# Single-residue changes in a minibinder against the ribonuclease P protein component from Rhodobacterales

The target is the ribonuclease P protein component from Rhodobacterales, possibly one domain of it.

Target sequence: MTPPGMGGASGMPERSEASPAVSSCLTVLSKRADFLLAARARRQSAPAFTLQARRREEAPGGGIRIGFTCSKKVGNAVARNRAKRRLREIARAELPQHGRPGWDYVLIGRPDATATRPFEALRADLRRALDRLHADAP

Starting minibinder, the first best design so far: RRRLTPAERREFARIYNRAAREYMRRFGGGDADEADAEFEALALEEDELETVEDFLRDFLFFLSIFAPALAQ

Predicted starting complex, target first:
Amino acid sequence: MTPPGMGGASGMPERSEASPAVSSCLTVLSKRADFLLAARARRQSAPAFTLQARRREEAPGGGIRIGFTCSKKVGNAVARNRAKRRLREIARAELPQHGRPGWDYVLIGRPDATATRPFEALRADLRRALDRLHADAP
Amino acid sequence: RRRLTPAERREFARIYNRAAREYMRRFGGGDADEADAEFEALALEEDELETVEDFLRDFLFFLSIFAPALAQ
Repeated sequence: MTPPGMGGASGMPERSEASPAVSSCLTVLSKRADFLLAARARRQSAPAFTLQARRREEAPGGGIRIGFTCSKKVGNAVARNRAKRRLREIARAELPQHGRPGWDYVLIGRPDATATRPFEALRADLRRALDRLHADAP
Repeated sequence: RRRLTPAERREFARIYNRAAREYMRRFGGGDADEADAEFEALALEEDELETVEDFLRDFLFFLSIFAPALAQ
């Protein structure tokens, strides 16, 4: 019999997202060179974004890295930040299970669609794009 | 190392972005909107350039990656 207030209680706050796959797998890209390398590699089109992906040859170990960008045509800084936030959210939801360690991914937002497509549809789009991209894996 | 003037930054970004736009026009996504979005991901902003050496390193790296594709 487990006392209330001990670990495992249903009301326990989420203090730790200590799933090793989630916290140890995702790093955000910031360097232009990494975005350029992804742009030359594989791509998959989705209704509300483009997915680019490449396997890291120079450092084959390590986790998943993910970059976010969008066209200036998305709008002002507020609109671009909203689009990037939505892309960040689907990446956090899908990459730990459907991405591959040792790979870089880039999500490129598009005008209107990235910000307005229902979140569940946007998530499913990313999962499908990852599946198709990796189905042709060398 | 000498910092670039604003005019130099504009010219160097223009040179780079013309090449990047040409690549995406030829080899990018399936329609013009998708190719434009992919170009924006490659676009060099003026405020990313500080020195001539920064530009040369970035542009030579760009060419090393994309010039083989453009030669086809």

Every structure here is a computer model, and every effect on binding is a prediction scored from such models, not a measurement.

**Step 1.** The change is G29A, in the loop after the binder's helix 1. In the starting design, G29 only grazes the target's R43. Computed binding stays level, so the starting design remains the best design so far. A29 has no lasting contact with the target, while Y16 gains a hydrogen bond to R32 and the backbone of I65 gains one to R40. One methyl group probably adds too little here to matter.

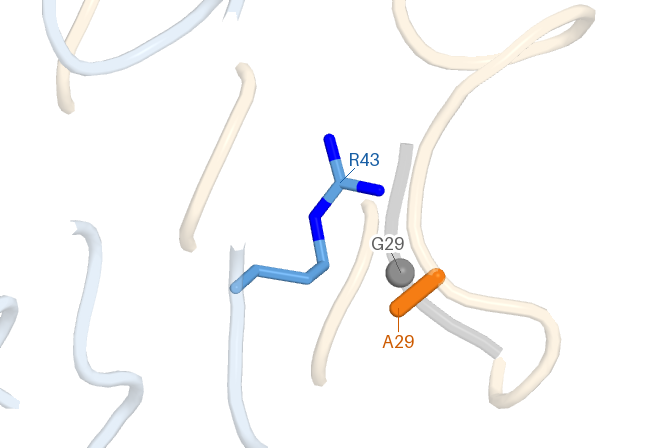
Close-up of G29A near the target's R43, with the old side chain in gray, the new one in orange and target residues in blue. Each close-up shows one of several predicted models, with close polar atoms joined by dashes; the text follows the consensus of the predictions, so the two can differ.

**Step 2.** The change is L44Y, in the loop after helix 2, where L44 lies against the target's R32. By the model, the new version is about as likely to bind as before, and it is not carried forward. Y44 still rests on R32, the backbone of I65 gains a hydrogen bond to R40, and E38 loses its hydrogen bond to Q52. Leucine and tyrosine both offer a nonpolar surface to the arginine, which may be why they are interchangeable here.

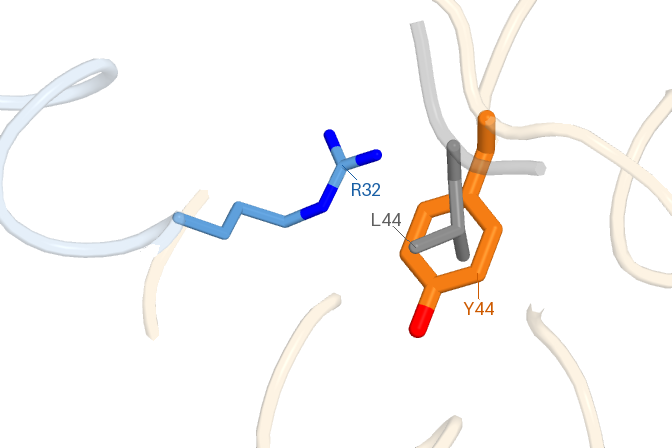
Close-up of L44Y beside the target's R32.

**Step 3.** The change is E40K, in helix 2. E40 sits against the target's S71, with the lysines K72 and K73 close by. Predicted affinity falls sharply, and the change is dropped. The model no longer settles on a placement it trusts, so there are no new contacts to read. The likely reason is charge: a lysine here adds a positive group to a patch that is already positive.

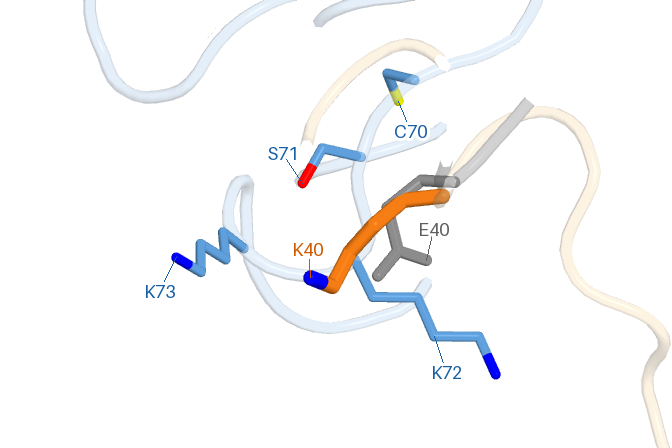
Close-up of E40K near the target's C70, S71, K72 and K73.

**Step 4.** The change is E38A, also in helix 2. E38 forms a salt bridge with the target's R43, a hydrogen bond to Q52, and further contact with R43 and T50. The alanine version ranks lower, and the starting design is kept. Again the model gives no placement it trusts. Alanine can form neither the salt bridge nor the side-chain hydrogen bond, and that loss probably accounts for the drop.

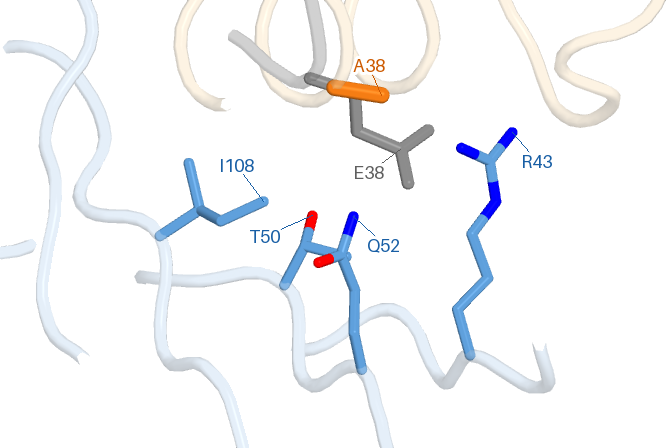
Close-up of E38A near the target's R43, T50, Q52 and I108.

**Step 5.** The change is G29M, back at the loop glycine that only grazes R43. The design ranks about the same, and methionine is not kept. M29 does lie against R43, Y16 reaches R32, and D33 and E34 form salt bridges with K73 and R43. In exchange, the backbone of F27 loses its hydrogen bond to R43, and E38 loses some of its contact with R43 and T50. The gains and losses may roughly cancel.

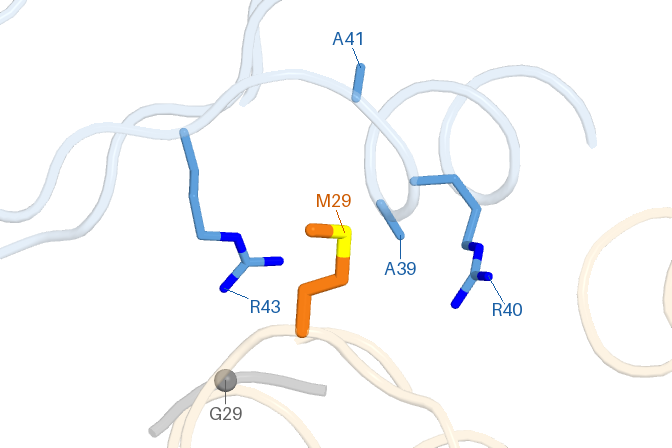
Close-up of G29M near the target's A39, R40, A41 and R43, with the old binder laid onto the new pose.

**Step 6.** The change is A20L, in helix 1, where A20 has no lasting contact with the target. Computed binding goes up, and L20 is carried forward in the best design so far. Yet L20 does not touch the target steadily either. The backbone of I65 gains a hydrogen bond to R40, while E38 loses some contact with R43 and T50, and A41 loses its contact with I108. These contacts do not explain the improvement.

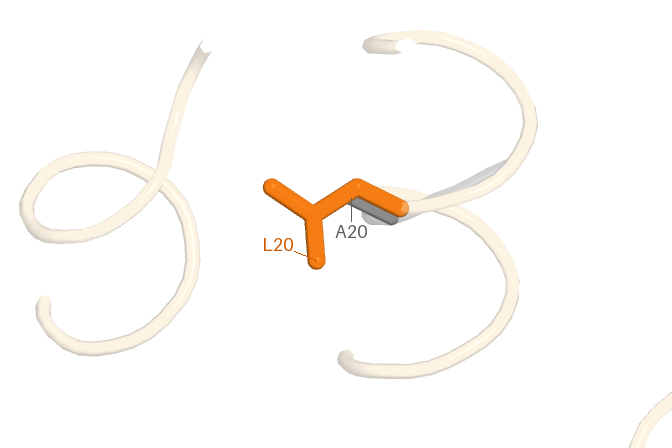
Close-up of A20L, where no target residue is close enough to be drawn.

**Step 7.** The change is A37E, in helix 2, where A37 just brushes the target's S71 and I108. The new version is more likely to bind, by the model, and E37 joins L20 in the best design so far. E37 lies against S71 and forms a salt bridge with R110, while E34 loses its hydrogen bond to T50. The added negative charge facing an arginine is the probable source of the gain.

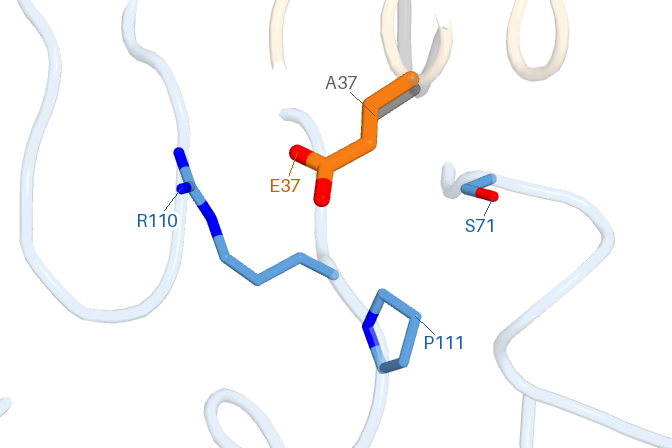
Close-up of A37E near the target's S71, R110 and P111.

**Step 8.** The change is E38K, at the helix 2 position that pairs with R43 and hydrogen-bonds to Q52. The lysine version ranks lower and is set aside. K38 makes a hydrogen bond to the backbone of A39 but brings its positive charge close to R43. E34 turns to R43, giving up its hydrogen bond to S45 and its salt bridge with R110, and the backbone of F27 loses its hydrogen bond to R43. Replacing an attraction with a repulsion probably hurts, despite new contacts from Y16 to R32 and M24 to A39.

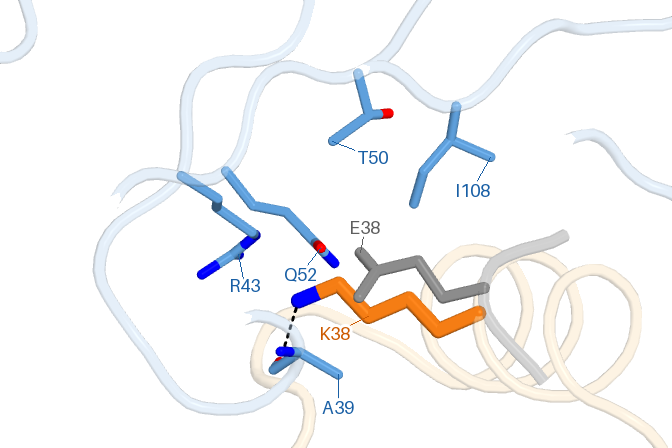
Close-up of E38K near the target's A39, R43, T50, Q52 and I108.

**Step 9.** The change is F62L, in helix 3, where F62 only skims the target's L36. Predicted affinity rises, and L62 is carried forward with L20 and E37. L62 lies firmly against L36. Y23 now also meets L36, with a hydrogen bond to its backbone, and Y16 reaches R32. On the other side, F66 leaves L36, I65 loses side-chain contact with R40, and the backbone of A43 loses its hydrogen bond to R32. The smaller leucine may simply fit better against the target's leucine.

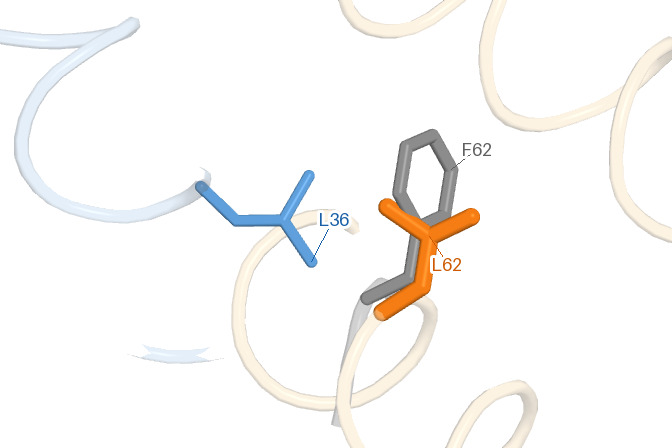
Close-up of F62L beside the target's L36.

**Step 10.** The change is Y16L, in helix 1, where Y16 now lies against the target's R32. The leucine version is much less likely to bind, by the model, and Y16 stays. L16 keeps no lasting contact with the target. D58 gains a salt bridge with R32, but Y23 loses its contacts with L36, and the backbone of F27 loses its hydrogen bond to R43. Leucine lacks the aromatic ring and hydroxyl that tyrosine can offer an arginine, which may be part of the reason.

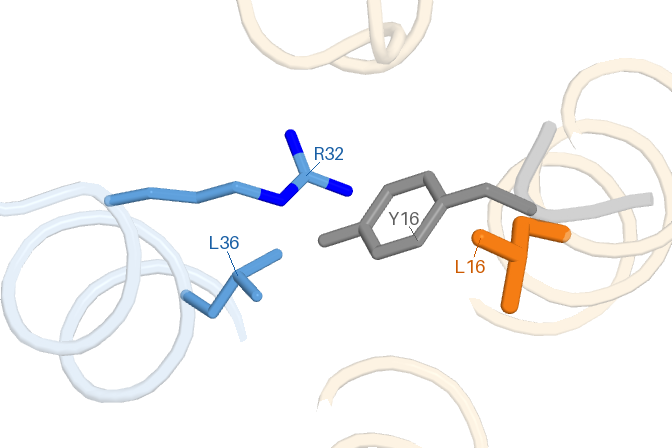
Close-up of Y16L near the target's R32 and L36.

**Step 11.** The change is E38M, at the same helix 2 glutamate, which in the best design so far pairs with R43, hydrogen-bonds to Q52 and rests on I108. Computed binding goes down steeply, and E38 is retained. M38 still touches Q52 and I108, and E34 forms a salt bridge with R43. However, the backbone of F27 loses its hydrogen bond to R43, and A41 loses contact with C70. Methionine keeps much of the bulk but not the charge, so charge is probably what this position needs.

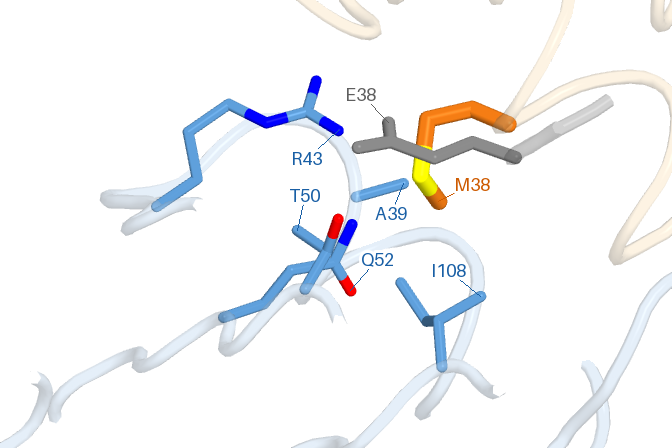
Close-up of E38M near the target's A39, R43, T50, Q52 and I108.

**Step 12.** The change is G28E, in the loop after helix 1, where the backbone of G28 makes a hydrogen bond to R43. The design ranks lower with glutamate, and the glycine is kept. E28 does form a salt bridge with R43, E40 forms one with K73, and the backbone of A43 regains its hydrogen bond to R32. But Y23 loses its contacts with L36 and R40. The new charge pair apparently does not repay what is lost around it.

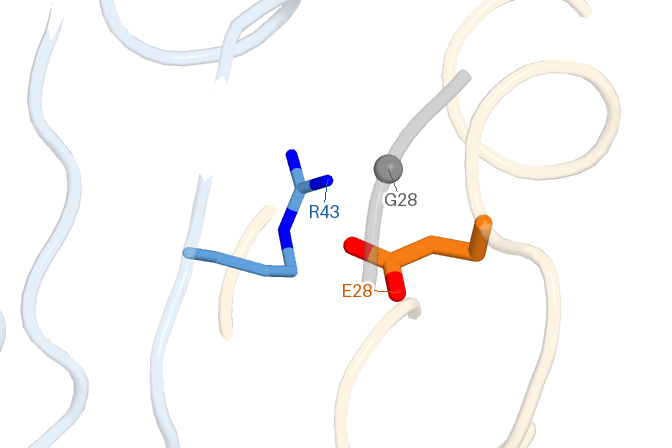
Close-up of G28E beside the target's R43, with the old binder laid onto the new pose.

**Step 13.** The change is L44D, in the loop after helix 2, where L44 now only grazes R32. Predicted affinity drops by a large margin, and L44 stays. The model finds no placement it trusts. An aspartate near an arginine might be expected to help, so the contacts do not explain this result.

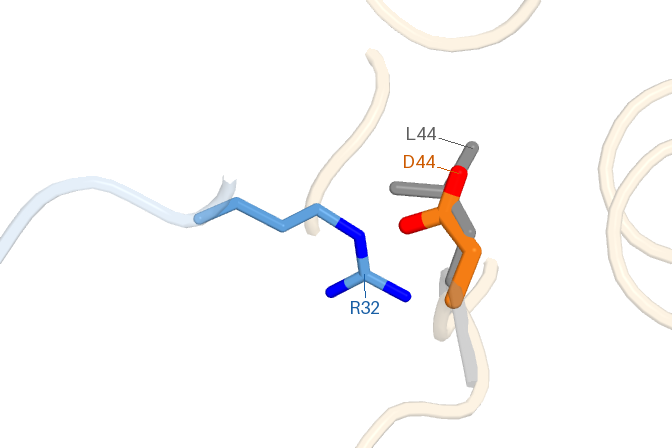
Close-up of L44D beside the target's R32.

**Step 14.** The change is L20F, in helix 1, where L20 just brushes the target's L36. Computed binding is essentially unchanged, and L20 is kept. F20 lies against L36, as does L42, and E40 forms a salt bridge with K73. Meanwhile Y23 gives up its contacts with L36 and R40. The larger ring may only take over a surface that Y23 was already covering.

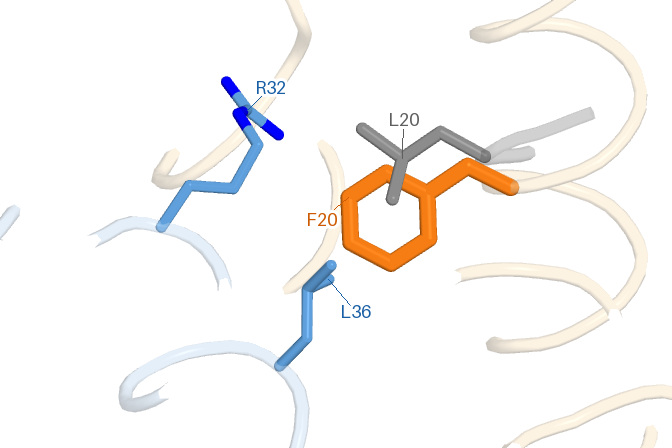
Close-up of L20F near the target's R32 and L36.

**Step 15.** The change is E37A, which restores the original alanine in helix 2 and removes the salt bridge with R110. The design ranks far lower, and E37 stays. A37 only skims S71. E34 regains a hydrogen bond to T50, but D36 loses its salt bridge with K73 and the backbone of G28 its hydrogen bond to R43. Loss of the charge pair with R110 is the likely main cause.

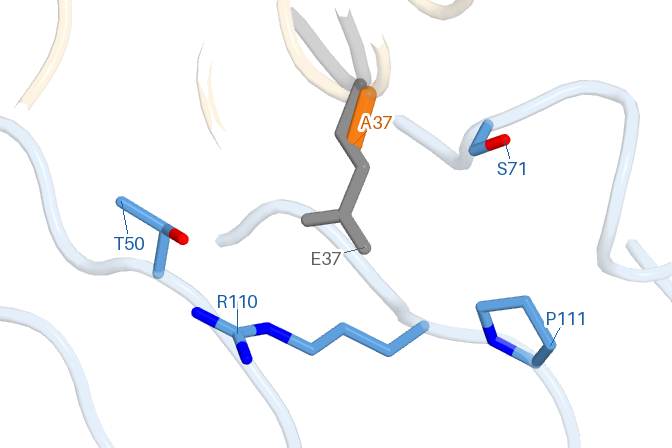
Close-up of E37A near the target's T50, S71, R110 and P111.

**Step 16.** The change is E34K, in helix 2, where E34 makes a hydrogen bond to S45 and a salt bridge with R110. By the model, the lysine version is no more and no less likely to bind, so E34 remains. K34 rests on S45 with its positive charge close to R110. Y16 loses R32 and Y23 loses L36, while E40 pairs with K73, I65 touches R40 and the backbone of A43 bonds to R32. Those gains may offset the poorer charge match.

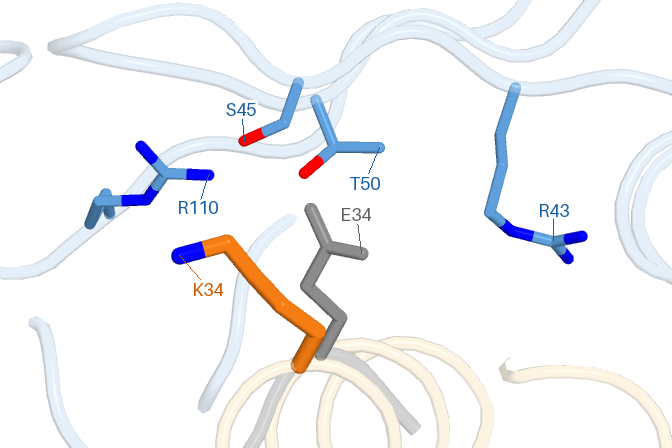
Close-up of E34K near the target's R43, S45, T50 and R110.

The overall best is the design from step 9, which carries A20L, A37E and F62L and ranks far higher than the starting design.

Final sequence: RRRLTPAERREFARIYNRALREYMRRFGGGDADEADEEFEALALEEDELETVEDFLRDFLFLLSIFAPALAQ

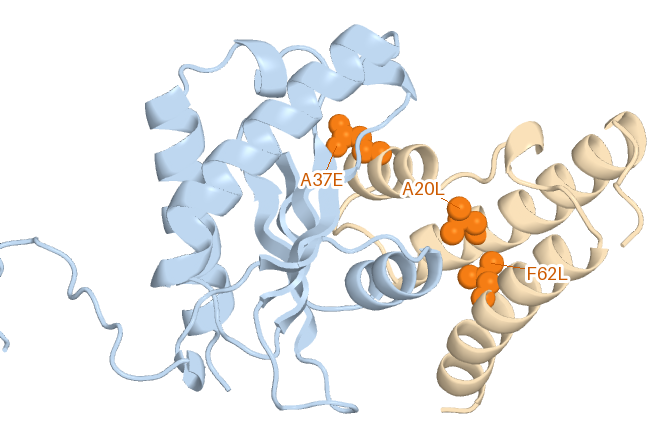
The whole final complex, with the target in pale blue, the binder in pale orange and the side chains that differ from the start as orange spheres.

**What this target wants from a binder**

The predictions favor an acidic helix 2 facing the target's basic residues. Position 38 is the clearest case: glutamate pairs with R43, and alanine, lysine and methionine all rank lower. Position 37 also favors glutamate, which reaches R110; alanine is worse in both comparisons. Position 40 should not carry a lysine so near K72 and K73. Not every acid matters equally, since lysine at 34 costs nothing overall.

The other face is built around L36 and R32. Leucine at 62 suits L36 better than phenylalanine does, and tyrosine at 16 suits R32 far better than leucine. Position 20 favors leucine over alanine, with phenylalanine equal, though the contacts do not say why. Position 44 accepts leucine or tyrosine but not aspartate, so a negative charge near an arginine is no guarantee.

In the loop after helix 1, glycine is preferred to glutamate at 28, while 29 tolerates alanine or methionine without benefit. D36, E45, E48, F61 and I65 also make contacts in the final model, but they were never changed, so their importance remains untested.